# Mutating a minibinder against a YceI-like domain

The binder covered a stretch of β-sheet on a YceI-like domain-containing protein, along with neighbouring loops and a short helical turn. This surface mixed leucine and valine side chains with threonines and charged residues. The 64-residue minibinder had three helices and laid the third across the sheet.

Target sequence: MRLAPALLCLFAATAAAQTDRTWKLTKASLTYHMSHPVHEVDGTSHSALGKGVCHAGTCDFLIAVPVKTFDSGDSNRDLHMLQVTRGAEFPLVTVRVRIAEDRLQQPTLDCDLEVTFSGNTAHYAHVPFQQTVTGEDHHITGTVPATVADFKIPPPSFLMMPIKNEIPIKVDMTWR

Starting binder: SPLLYFALKFLEYVESSNSAISRRALERVRRALRASGDGDGDSDDDSLRSAVEMRLDVFIEAAR

All structures and outcomes here came from prediction, and no affinity was measured. Each candidate was built from, and compared with, the best design so far, called the incumbent. Mutations always refer to the binder.

Candidate 1. Met54Ile + Arg64Ala was predicted to bind more weakly and was dropped. Met54, in helix 3, had reached across target Lys51, Gly52, Val53, Asp60, Phe61 and Leu62. The shorter, branched isoleucine kept only the first three, although binder Val58 picked up target Gly50 and Ala64. Position 64, at the binder's end, hardly engaged the target either way, so methionine's lost reach was the likelier cause.

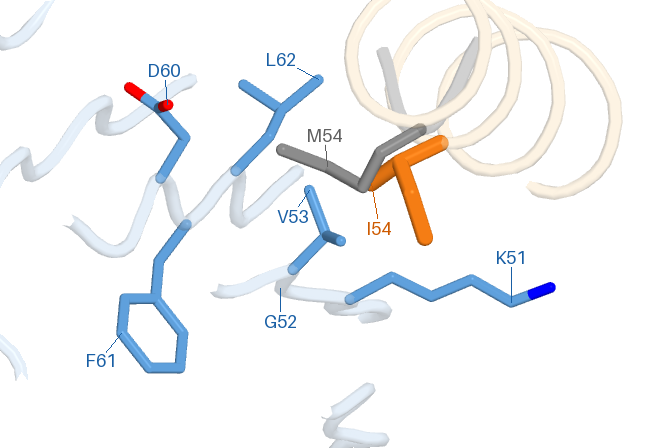
Met54Ile beside target Lys51, Val53, Asp60 and Leu62, with the old side chain gray, the new one orange and target residues blue. Throughout, dashed lines are the polar contacts of just the one model drawn; some don't hold up in repeat predictions, and the text doesn't count them.

Candidate 2. Phe59Leu + Glu61His was far inferior by the score and was discarded. In helix 3, Phe59 had rested on target Leu62, Leu92 and Thr94, and Glu61 on target Leu49. The variant could not be placed reliably. Leucine may have been too small to cover that largely nonpolar patch, but the two mutations were not separated.

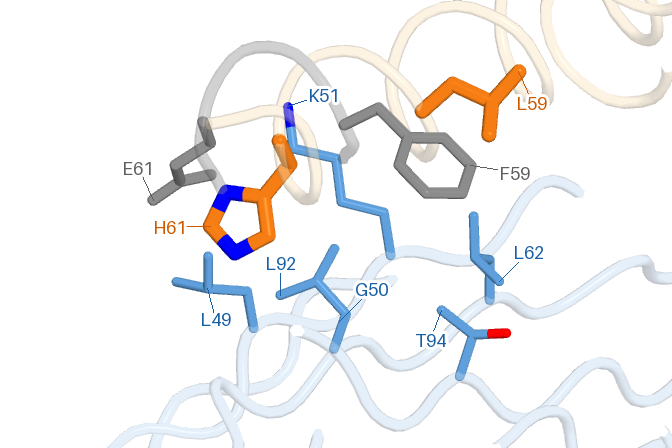
Phe59Leu + Glu61His overlaid on the incumbent's pose, near target Leu49, Leu62, Leu92 and Thr94.

Candidate 3. Asn18Gln was predicted to bind more tightly and became the incumbent. From the loop after helix 1, asparagine had only grazed target Glu89 and Phe90. Glutamine lay against target Phe90, Pro91 and Leu92 and hydrogen-bonded to the Leu92 backbone, while binder Ser19 gained hydrogen bonds to target Glu89. One extra methylene apparently brought the amide within reach of its partner.

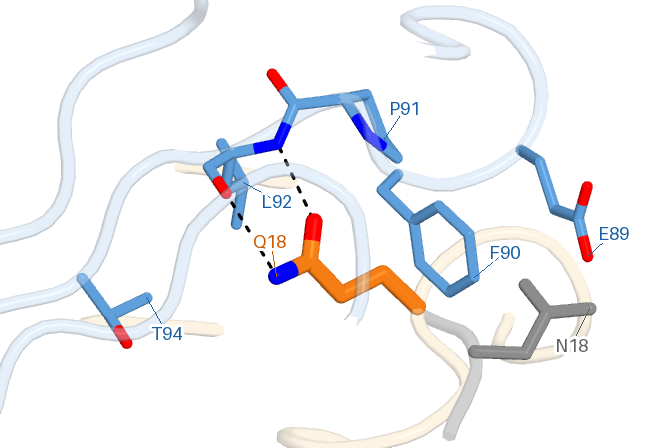
Asn18Gln beside target Glu89, Phe90, Pro91 and Leu92.

Candidate 4. Ser43Leu + Asp46Glu was predicted to bind much worse and was set aside. Both original residues, around the start of helix 3, had merely brushed target His55, and the variant had no dependable pose. Such faint contacts did not explain the loss. Serine and aspartate often stabilize the beginning of a helix, so a structural cause was possible.

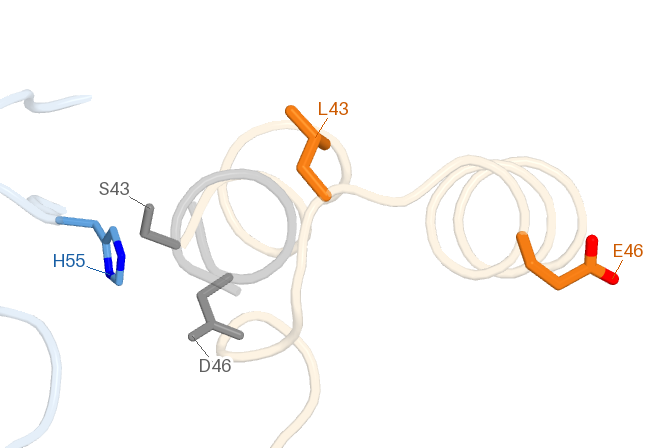
Ser43Leu + Asp46Glu overlaid on the incumbent's pose, near target His55.

Candidate 5. Glu15Thr + Ser47Arg was superior by the score, and both mutations were kept. Ser47, in helix 3, had touched only target His55. Arginine added packing against target Thr58 and a salt bridge to target Asp60, despite approaching the target's positive Arg98. In helix 1, Thr15 traded glutamate's salt bridge with target Arg96 for contact with target Thr116, and binder Ser19 lost one hydrogen bond. Arginine's reach plausibly helped, but neither mutation was tested alone.

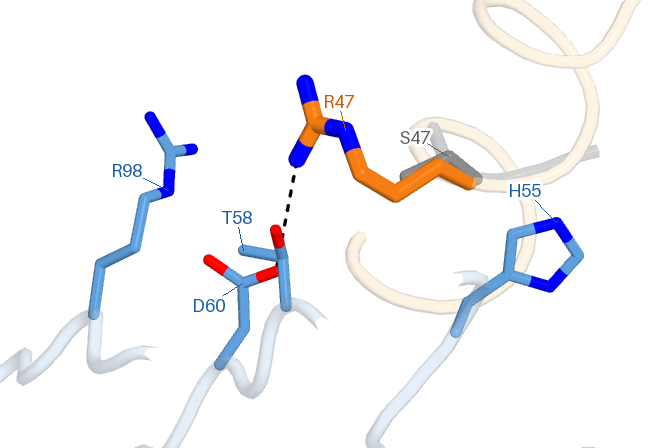
Ser47Arg beside target His55, Thr58, Asp60 and Arg98.

Candidate 6. Arg47Gly + Arg55Leu + Glu61Ser was predicted to bind far more weakly, leaving the incumbent in place. No trustworthy complex emerged. Glycine removed the side chain that had paired with target Asp60 and may have loosened helix 3. The other mutations altered residues that had lain against target Leu62, Arg96 and Leu49, so the loss could not be assigned to one position.

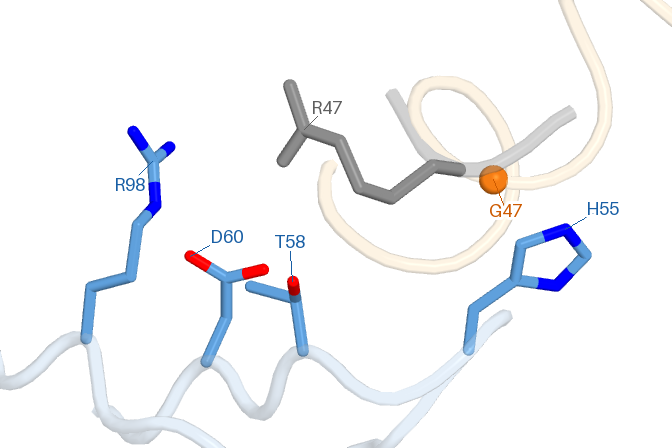
Arg47Gly overlaid on the incumbent's pose, near target His55, Thr58, Asp60 and Arg98.

Candidate 7. Ser16Arg + Arg55Glu was predicted to bind better and took over as incumbent. Binder Arg55 had held a positive charge close to target Arg96. Glutamate turned that into a salt bridge and still packed against target Leu62 and Arg96. Binder Thr15 now also touched and hydrogen-bonded to that arginine. Position 16, in helix 1, only skimmed target Phe90 and Gly119 before and after, making the charge reversal the more probable explanation.

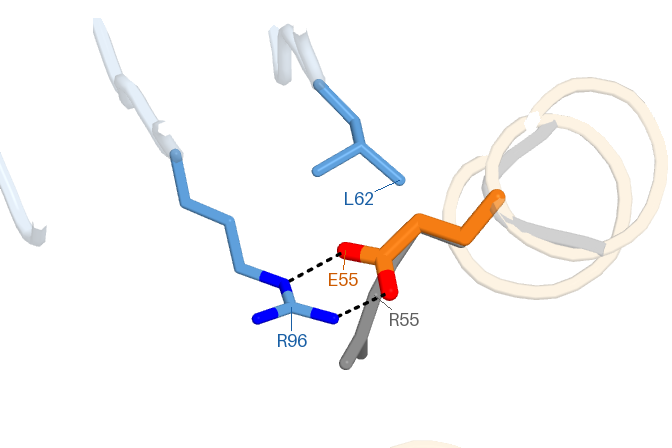
Arg55Glu beside target Leu62 and Arg96.

Candidate 8. Asp38Ser + Ser50Ala + Ala51Arg left predicted binding about the same and was not adopted. Loop position 38 made no lasting target contact. In helix 3, Ala50 stayed on target Val53 but lost serine's hydrogen bond to target Asp20. Arg51 touched target Asp60, as alanine had, while bringing positive charge near target Arg96 and Arg98. Binder Arg47 lost its salt bridge but also its proximity to Arg98, changes that may have offset each other.

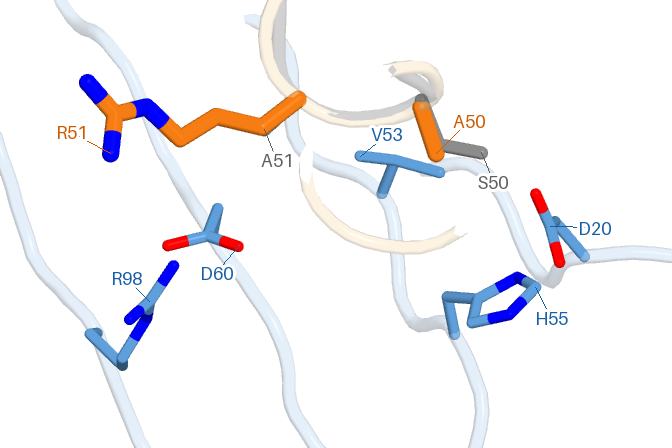
Ala51Arg + Ser50Ala beside target Asp20, Val53, Asp60 and Arg98.

Candidate 9. Ser50Ala + Glu53Leu was roughly level by the score, and the incumbent stood. Binder position 53, in helix 3, stayed clear of the target with either side chain. Ala50 again kept its contact with target Val53 without bonding to target Asp20, suggesting that this hydrogen bond contributed little.

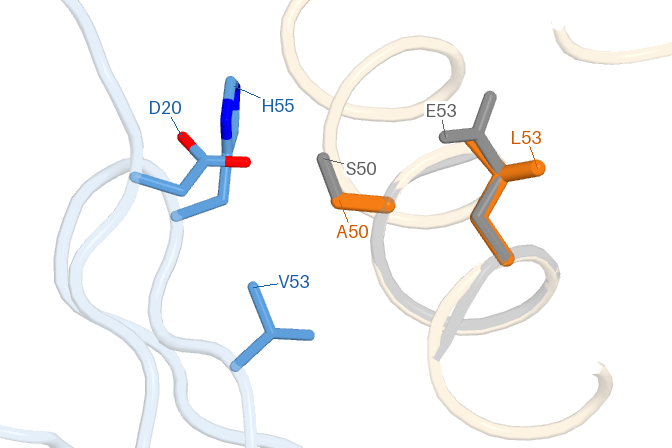
Ser50Ala + Glu53Leu near target Asp20, Val53 and His55.

Candidate 10. Ala51Arg alone was predicted to bind about as tightly and was not retained. Arginine kept the contact with target Asp60 and came near target Arg98. Binder Arg47 again lost its salt bridge, while binder Ser19 regained a hydrogen bond to the backbone of target Glu89. A second arginine seemed to offer nothing at a site with one aspartate and positive neighbours.

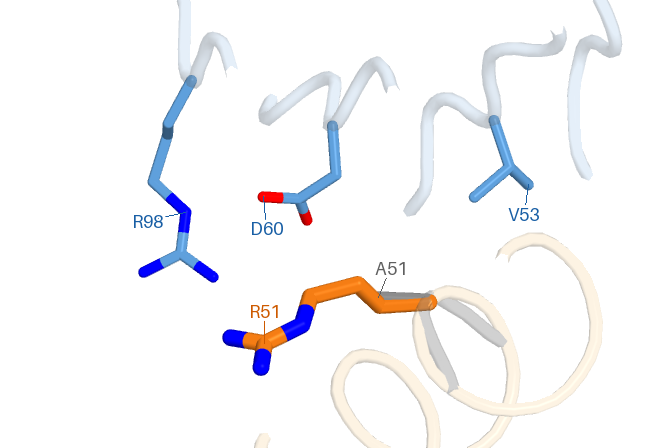
Ala51Arg beside target Val53, Asp60 and Arg98.

Candidate 11. Ser19Lys + Arg47Gln + Glu55Ile was far inferior by the score and was rejected. Its position on the target was uncertain. Neutral residues at 47 and 55 could not form the salt bridges to target Asp60 and Arg96, and lysine put a long side chain in the loop against target Glu89. These effects may have compounded.

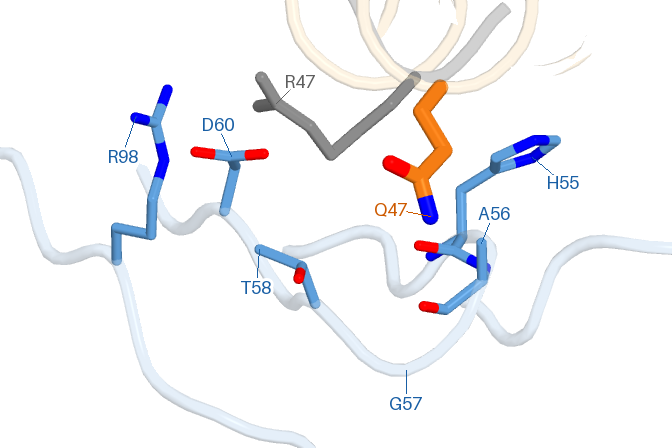
Arg47Gln overlaid on the incumbent's pose, near target His55, Thr58, Asp60 and Arg98.

Candidate 12. Ala51Pro + Glu55Arg + Phe59Leu was predicted to bind much more weakly and went no further. No convincing pose was found. Proline could have kinked helix 3, arginine restored the like charge facing target Arg96, and leucine offered less surface to target Leu62, Leu92 and Thr94. Earlier incumbents had docked with Arg55, so that reversal alone seemed an insufficient cause.

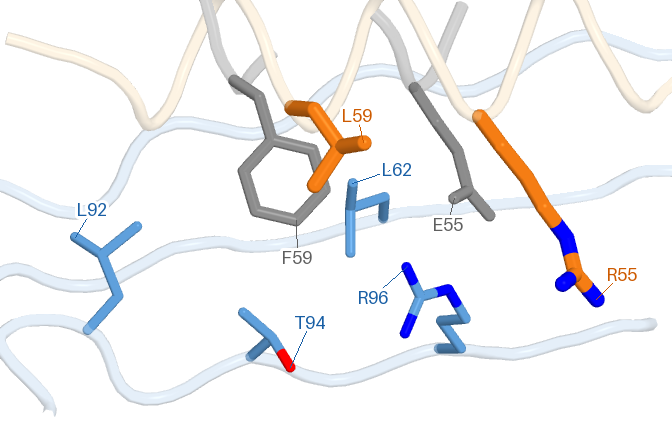
Phe59Leu + Glu55Arg overlaid on the incumbent's pose, near target Leu62, Leu92, Thr94 and Arg96.

Candidate 13. Leu8Glu was predicted to bind far worse and was abandoned. Leu8, in helix 1, had made no persistent target contact, yet the variant could not be docked with confidence. No lost contact accounted for this. The leucine may have helped hold the binder's helices together, a role poorly suited to a charged residue.

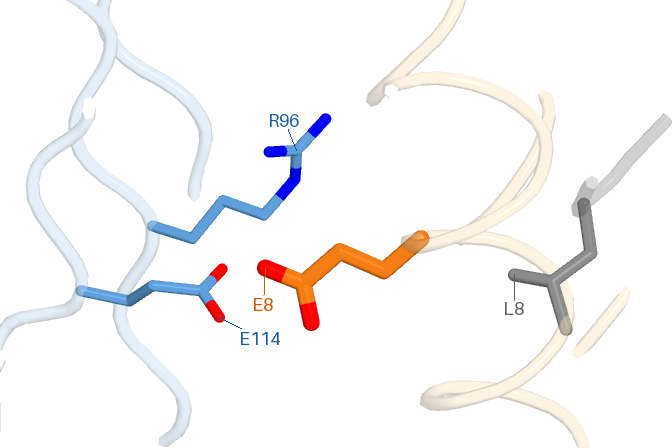
Leu8Glu overlaid on the incumbent's pose, near target Arg96 and Glu114.

Candidate 14. Thr15Ile was inferior by the score, so threonine stayed. Isoleucine still touched target Thr116 but lost both the hydrogen bond and the packing with target Arg96, and binder Glu55 no longer packed against that arginine. Since both side chains were β-branched, the comparison suggested that threonine's hydroxyl and smaller size suited this polar spot.

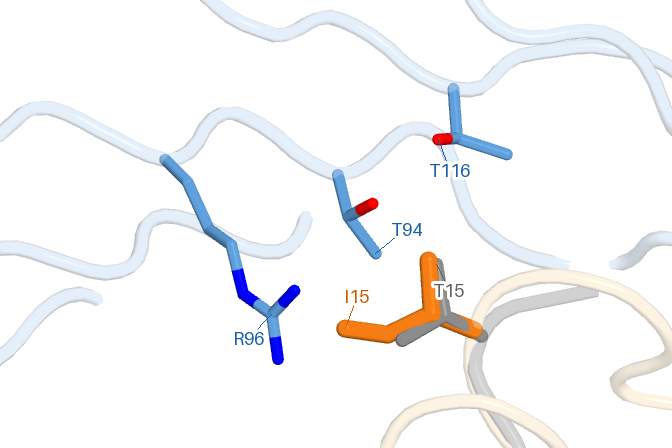
Thr15Ile beside target Thr94, Arg96 and Thr116.

Candidate 15. Arg16Gln + Ser17His + Glu27Ile was predicted to bind more tightly, and all three were carried forward. Where arginine had made only glancing contact, Gln16 hydrogen-bonded to target Thr121. Binder Ser19 also recovered a hydrogen bond to the backbone of target Glu89. Loop position 17 and position 27 in helix 2 remained off the interface. Glutamine's amide was the most direct explanation, though indirect help from the other two remained possible.

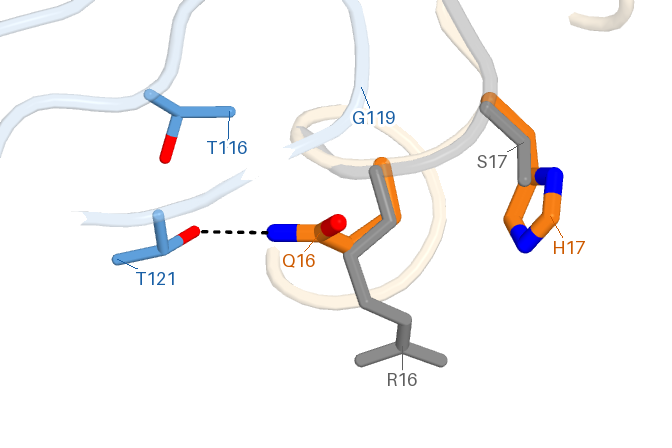
Arg16Gln + Ser17His near target Thr116, Gly119 and Thr121.

Candidate 16. Asp46Lys + Ala51Arg made no appreciable difference by the score and was not kept. Lys46 rested against target His55, which aspartate had scarcely reached. Arg51 once more sat on target Asp60 near the positive Arg98. As Ala51Arg alone had been neutral, the added histidine contact appeared to be worth little.

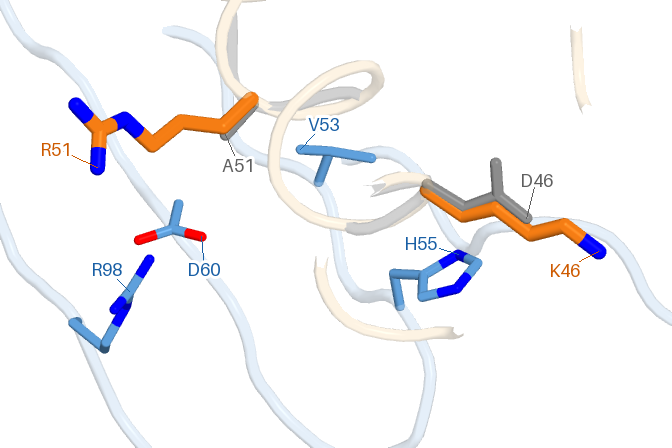
Ala51Arg + Asp46Lys beside target Val53, His55, Asp60 and Arg98.

Candidate 17. Asp46Lys + Ser50Ala was predicted to bind about equally well, and the incumbent remained. Lysine again leaned on target His55, and alanine kept target Val53 while giving up the bond to target Asp20. This edge of the interface seemed tolerant of both changes.

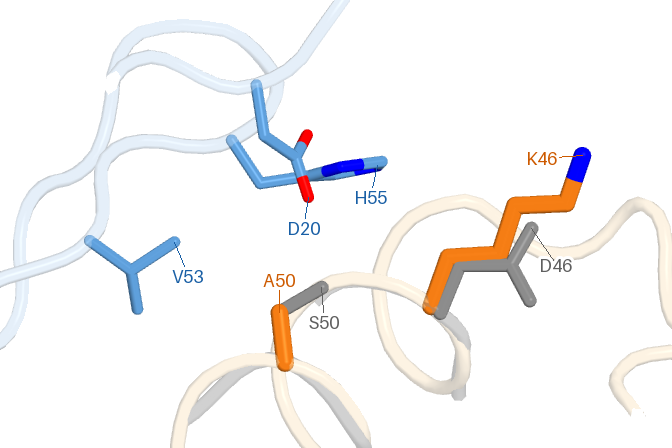
Ser50Ala + Asp46Lys beside target Asp20, Val53 and His55.

Candidate 15 was the best design overall, with a confidently modelled interface and much tighter predicted binding than the start. It differed from the start by Glu15Thr + Ser16Gln + Ser17His + Asn18Gln + Glu27Ile + Ser47Arg + Arg55Glu.

Final binder: SPLLYFALKFLEYVTQHQSAISRRALIRVRRALRASGDGDGDSDDDRLRSAVEMELDVFIEAAR

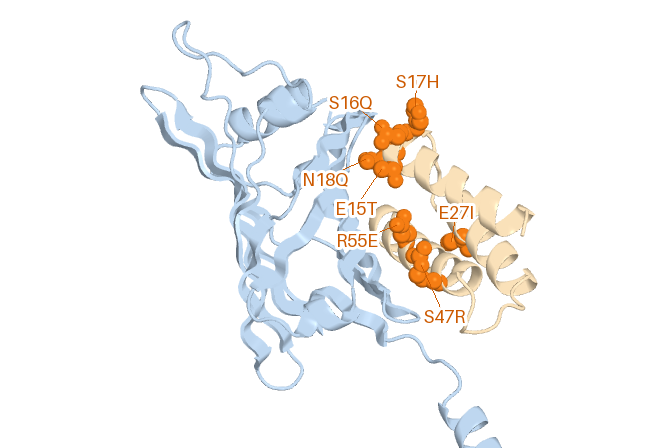
The final complex, with the target pale blue, the binder pale orange and side chains that differ from the start as orange spheres.

The predictions favored a helix laying nonpolar side chains across the sheet: a long, flexible Met54 spanning target Val53 to Leu62, Val58 beside it, and an aromatic Phe59 over target Leu62 and Leu92. Around these they favored complementary charges, with Glu55 facing target Arg96, Arg47 facing target Asp60 and the unvaried Asp57 facing target Lys51. Evidence for positions 47, 54, 55 and 59 came only from combined mutations.

From helix 1 and its loop, they favored neutral hydrogen-bonding residues: Thr15 at target Arg96, Gln18 at the target Leu92 backbone and, less certainly, Gln16 at target Thr121. Lys46, Ala50 and Arg51 were tolerated without gain. The predictions argued against isoleucine at 15 and glutamate at 8. More tentatively, they disfavored shrinking Met54 or Phe59, placing positive charge at 55, putting glycine or proline in helix 3, and replacing Ser43 and Asp46 together.